Researcher: Which surface does this minibinder cover? The target is a DUF59 domain-containing protein from an Armatimonadota bacterium.

Target sequence: MRQPWHRAADQPAADTPPASAPVVVAPPDEDAIREALRECYDPEIPINIIDLGLVYHIEVSPEGQVRLEMTLTAVGCPEADRLVAEVQERVEQVPGVTACTVALVWNPPWNPEMMSDEGRVMLRILGFG

Starting binder: QPSRREREIIIRLAVRFGKKLFPGSGISAEEYRAEAEQMSDDELERALKMLLLMAPAMHYAAR

Modeller: It covers a target helix with nonpolar V121, M122, I125 and L126 beside charged D117, E118 and R124. It also reaches the loop holding Y41 and P46, and nearby E39, D51 and E86. The binder's first and third helices make most of the contacts. All the structures and outcomes here are computed, and none is measured.

Researcher: Take the starting binder as the reference, to be replaced whenever a mutant outdoes it. What does R63Y do?

Modeller: Predicted binding is about the same. The binder's terminal arginine forms salt bridges with target E86 and E89 but sits near positive R82. Tyrosine simply rests against E86, so lost attraction and relieved repulsion may cancel.

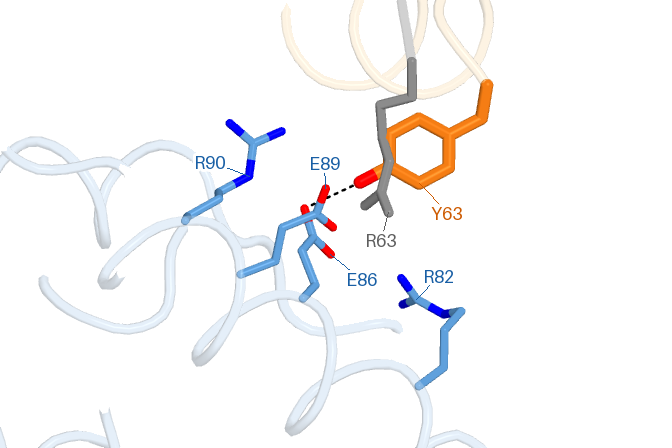
R63Y near target R82, E86, E89 and R90, with the old side chain gray, the new one orange and target residues blue. Throughout, dashed lines are the polar contacts of just the one model drawn; the discussion ignores those that don't recur across predictions.

Researcher: And E6D, in the first helix?

Modeller: The model sees no real change. The shorter acid keeps the salt bridge to target R124 and adds one to R120, with no evident benefit.

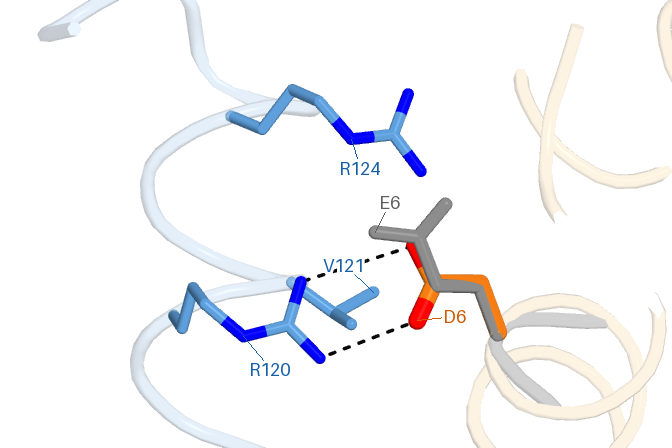
E6D with target R120, V121 and R124.

Researcher: What about I9F/R12H/L52F/Y60E?

Modeller: That is a large predicted loss. The model cannot place this mutant reliably. In the reference, binder I9 and L52 lie against the target's nonpolar helix face and R12 pairs with target E118. The phenylalanines may crowd that face, but no mutation can be singled out.

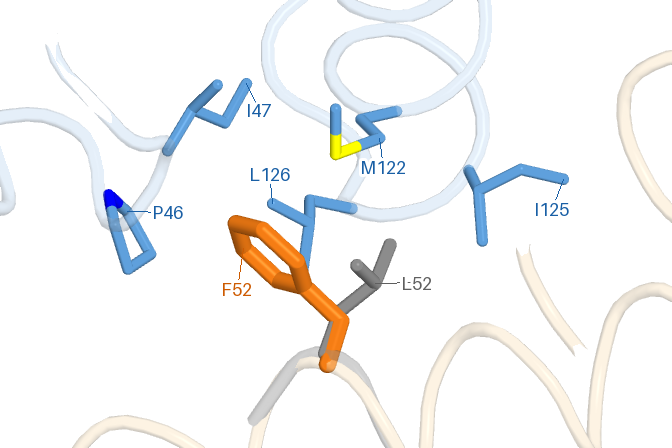
L52F laid onto the reference pose, with target P46, I47, M122, I125 and L126.

Researcher: How does L13W/R16K/K20Q/R63E fare?

Modeller: It is far less likely to bind, by the model. The binder shifts, and its W13 gives up target V121 while reaching R38 and D51. Binder K16 pairs with target E35 instead of D51, Q20 keeps only a hydrogen bond to target E39, and E63 finds no steady partner. Any of these could contribute.

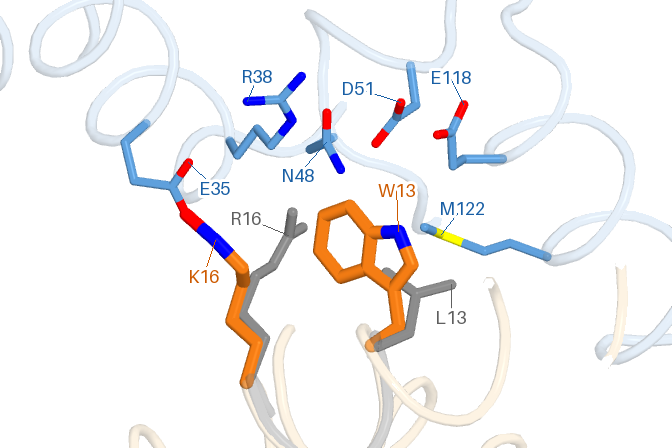
L13W and R16K with target E35, R38, D51, E118 and M122.

Researcher: And R16K alone?

Modeller: Predicted binding holds level. Lysine drops the salt bridge to target D51 and remains near positive R38, so that bridge appears dispensable.

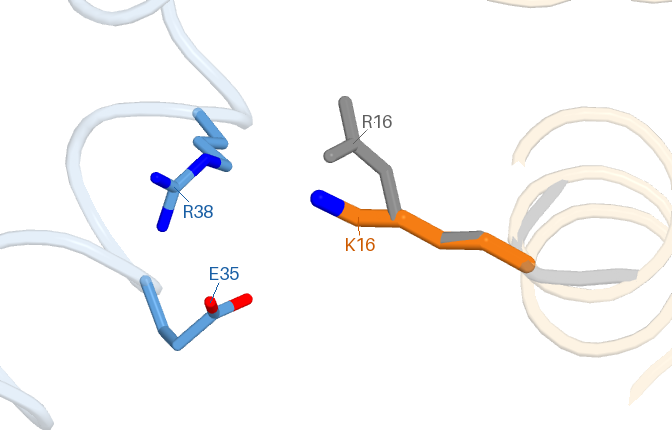
R16K with target E35 and R38.

Researcher: What happens with P2Y/E6K/K20Q/L52F?

Modeller: It is predicted to impair binding severely, and no dependable pose emerges. E6K puts a positive charge where the binder paired with target R124, and L52F enlarges a residue nestled against target M122, I125 and L126. Both are plausible but unproven causes.

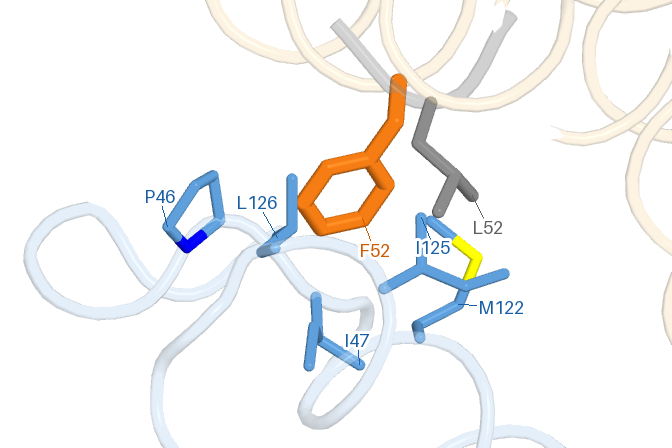
L52F with target P46, I47, M122, I125 and L126.

Researcher: What does L13Y do by itself?

Modeller: It is predicted to diminish binding. In the first helix, leucine lies against target E118, V121 and M122. Tyrosine hydrogen-bonds to target D51 but leaves V121, and binder F17 loses its contact with M122. The new polar bond apparently cannot make up for the poorer nonpolar fit.

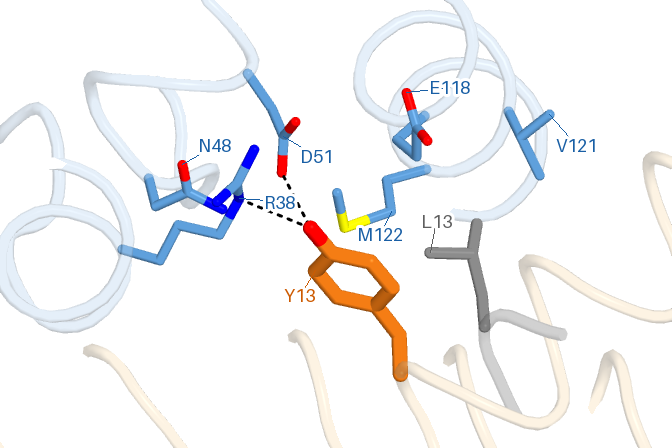
L13Y with target R38, N48, D51, E118, V121 and M122.

Researcher: And L13F/L48V/K49I/R63H?

Modeller: The predicted loss is large, with the binder's position left uncertain. Besides putting a ring at position 13, this mutant alters binder L48 and K49, which both touch target I125 from the third helix. Their separate effects are unknown.

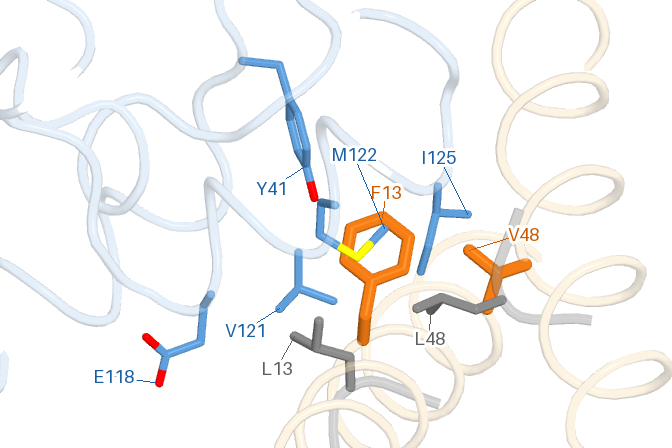
L13F and L48V with target Y41, E118, V121, M122 and I125.

Researcher: How about R5F/I9F/E45M/A55T?

Modeller: By the model, it is much less likely to bind. There is no trustworthy pose to inspect, but the mutations remove the charges that binder R5 and E45 offered to target D117 and R124. They also add bulk beside target V121 and Y41.

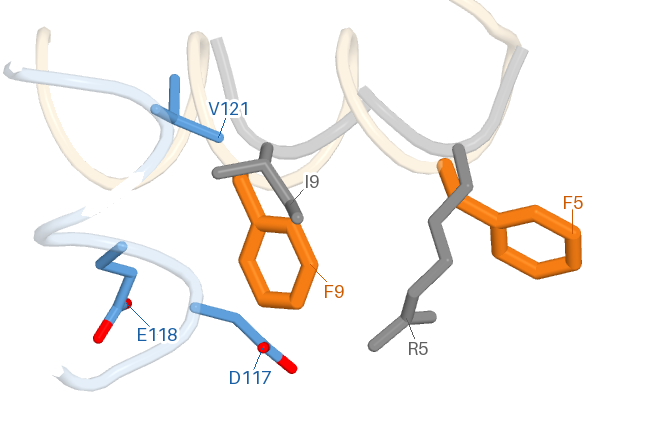
I9F and R5F with target D117, E118 and V121.

Researcher: What is the outcome for L13R?

Modeller: A steep predicted loss. Arginine forms a salt bridge with target D51, but approaches positive R38 and leaves E118 and V121. As with tyrosine, binder F17 comes off target M122. I infer that a compact nonpolar side chain suits this spot better than one reaching toward D51.

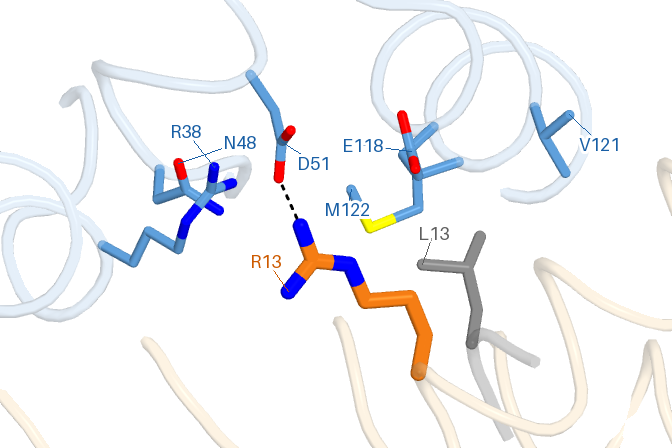
L13R with target R38, N48, D51, E118, V121 and M122.

Researcher: And I9Y?

Modeller: Tyrosine there is predicted to impair binding. It keeps isoleucine's contacts with target E118 and V121 and adds a hydrogen bond to D117, while binder R16 replaces R12 as the partner of E118. The contacts don't clearly explain the loss, though the ring may fit less comfortably.

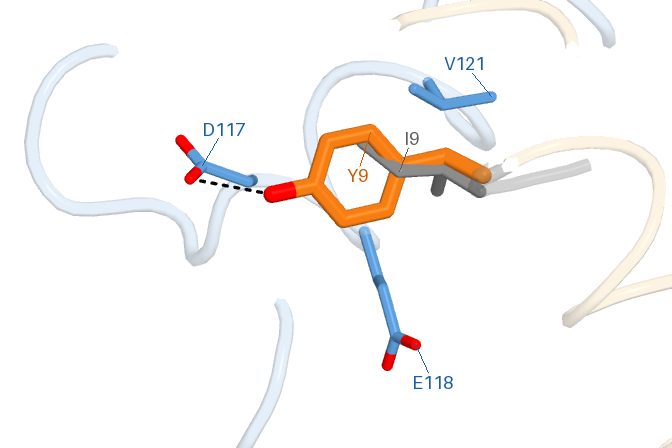
I9Y with target D117, E118 and V121.

Researcher: What comes of E6Q/K20Y/L52V/H59W?

Modeller: This mutant is less likely to bind, by the model. Binder positions 6 and 20 lose their salt bridges to target R124 and E39, and the smaller V52 misses target I125. Binder W59 settles against target C40, Y41 and E86 but lacks histidine's hydrogen bonds to E86 and R90. Any benefit from the ring is hidden in the total.

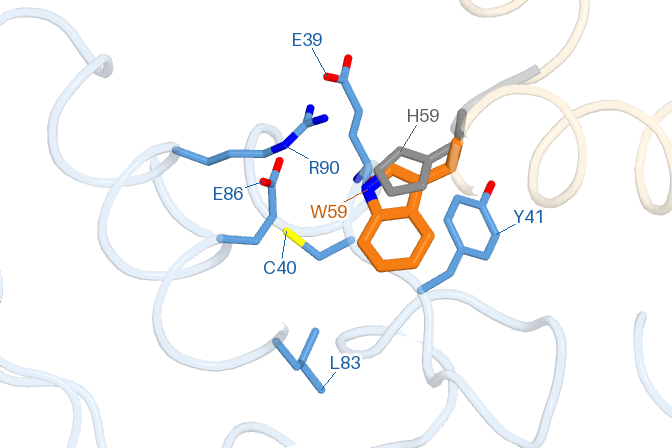
H59W with target E39, C40, Y41, L83, E86 and R90.

Researcher: What about K20M?

Modeller: It leaves predicted binding essentially unchanged. Lysine's salt bridge to target E39 and hydrogen bond to Y41 both go, and methionine only grazes those residues. These polar links seem to contribute little.

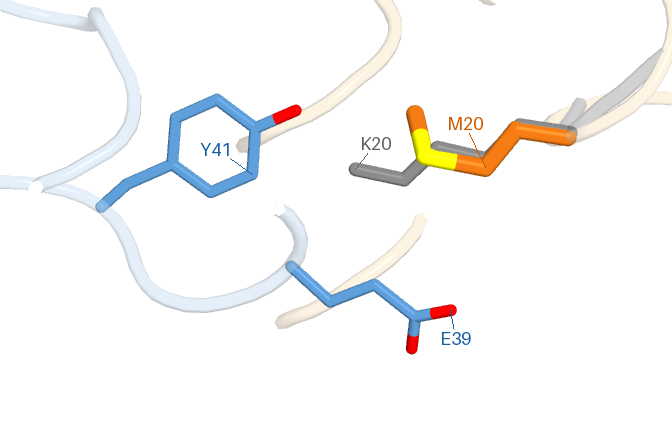
K20M with target E39 and Y41.

Researcher: And P2I/E45L/H59Y/Y60L?

Modeller: Together they are predicted to diminish binding. The pose shifts, and binder L45 keeps its contact with target I125 but cannot pair with R124. Binder Y59 hydrogen-bonds to target E86, without histidine's links to E39 and R90, while I2 and L60 have no steady partners. The blame cannot be apportioned.

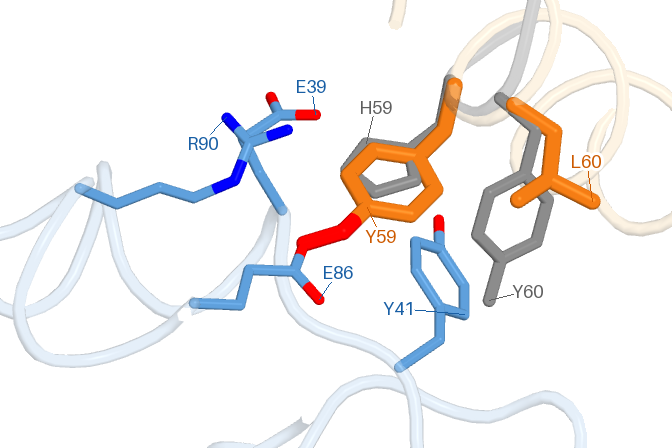
H59Y and Y60L with target E39, Y41, E86 and R90.

Researcher: What does P56I do?

Modeller: It is predicted to boost binding, and this mutant becomes the reference. Proline in the third helix touches target Y41 and P46, whereas isoleucine spans P46 and L126. It plausibly joins the target's loop and helix into one nonpolar contact patch, and removing proline may also steady the binder's helix. The gain comes although hydrogen bonds disappear between binder K20 and target Y41, and between binder H59 and target E86.

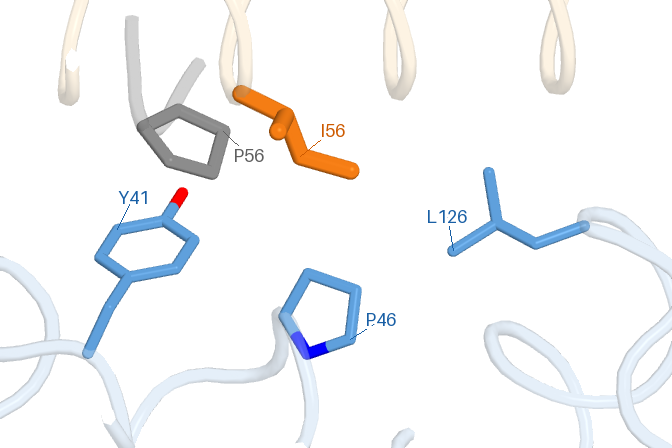
P56I with target Y41, P46 and L126.

Researcher: What if R4P/A14V/H59Y/A62S is added to that?

Modeller: That gives a predicted gain, and all four mutations carry forward into the new reference. Binder H59 only rested against target Y41. Tyrosine contacts target C40, Y41 and E86, and hydrogen-bonds to E86 and the Y41 backbone. The other mutated positions make no steady target contact, so tyrosine is a tempting explanation. But it is never tested alone, it also appeared in a losing mutant, and the others could act through the binder's fold.

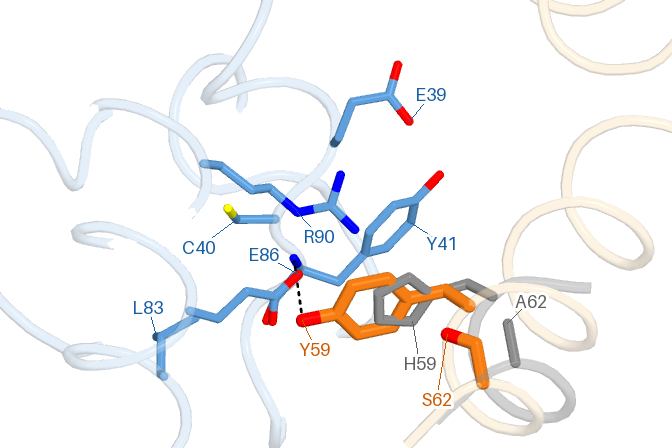
H59Y and A62S with target E39, C40, Y41, L83, E86 and R90.

Researcher: How does K20L/L48M/A55V/Y60H compare with that reference?

Modeller: It is predicted to impair binding heavily. Binder L20 cannot form the salt bridge to target E39, and H60 lacks the hydrogen bond that Y60 now makes to the target's D42 backbone. Binder V55 presses closer to target Y41, and M48 stays on I125. Elsewhere, binder L13, L52 and Y59 lose target V121, I125 and C40 respectively, suggesting a generally looser fit.

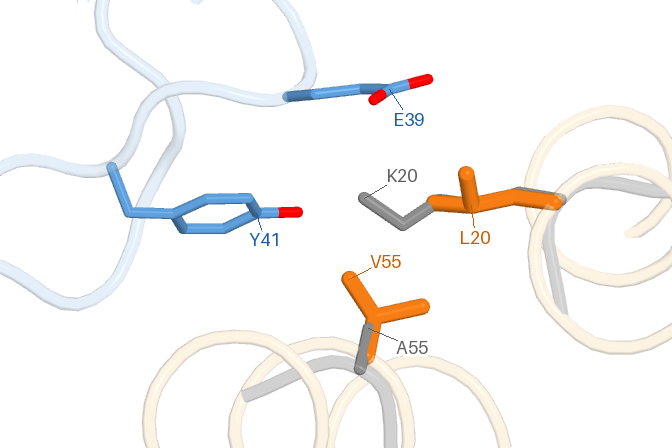
K20L and A55V with target E39 and Y41.

Researcher: And R5L/L13I/E45G/K49E?

Modeller: Another large predicted loss. Binder I13 keeps leucine's partners and E49 still touches target I125. However, binder positions 5 and 45 lose their salt bridges to target D117 and R124, and glycine may weaken the third helix. With the mutations combined, the cause stays open.

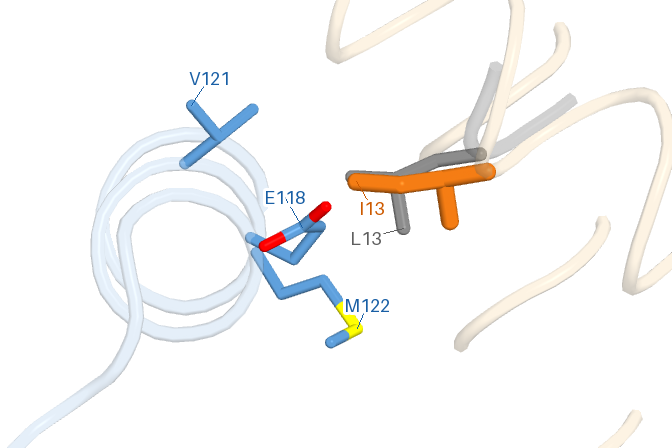
L13I with target E118, V121 and M122.

Researcher: Which design comes out best overall?

Modeller: The one carrying R4P/A14V/P56I/H59Y/A62S. The model is confident in its interface and finds it far more likely to bind than the starting binder.

Final binder: QPSPREREIIIRLVVRFGKKLFPGSGISAEEYRAEAEQMSDDELERALKMLLLMAIAMYYASR

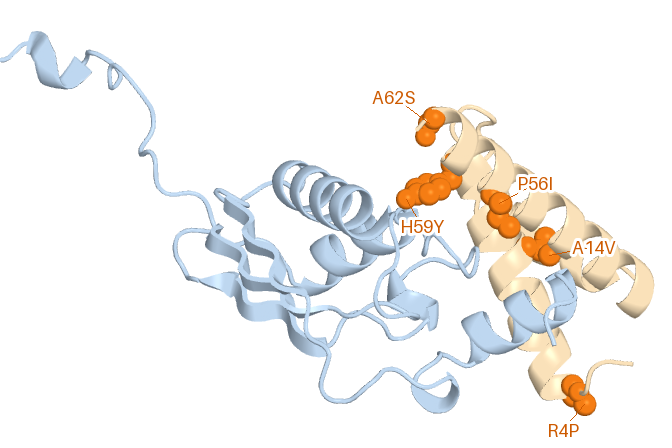
The final complex, with the target pale blue, the binder pale orange and side chains that differ from the start as orange spheres.

Researcher: So what does this target want from a binder?

Modeller: The predictions favor a close nonpolar fit along target V121, M122, I125 and L126, supplied by binder I9, I10, L13, F17, L48, L52 and L53. Isoleucine at binder position 56 extends that fit to target P46 and is the only mutation predicted to improve binding alone. Tyrosine at 59 appears to suit the target's C40, Y41 and E86 in that setting, with binder Y60 bonding to the D42 backbone.

Around this core, the favored design keeps binder R5 and R12 opposite target D117 and E118, and acids at 6 and 45 opposite R124, although the value of each bridge is not isolated. Binder positions 16, 20 and 63 tolerate the single substitutions tried. The predictions argue against tyrosine at 9 and tyrosine or arginine at 13, even though each adds a polar bond. Other large rings at 9, 13 and 52 also look risky, but that evidence comes only from combined mutations.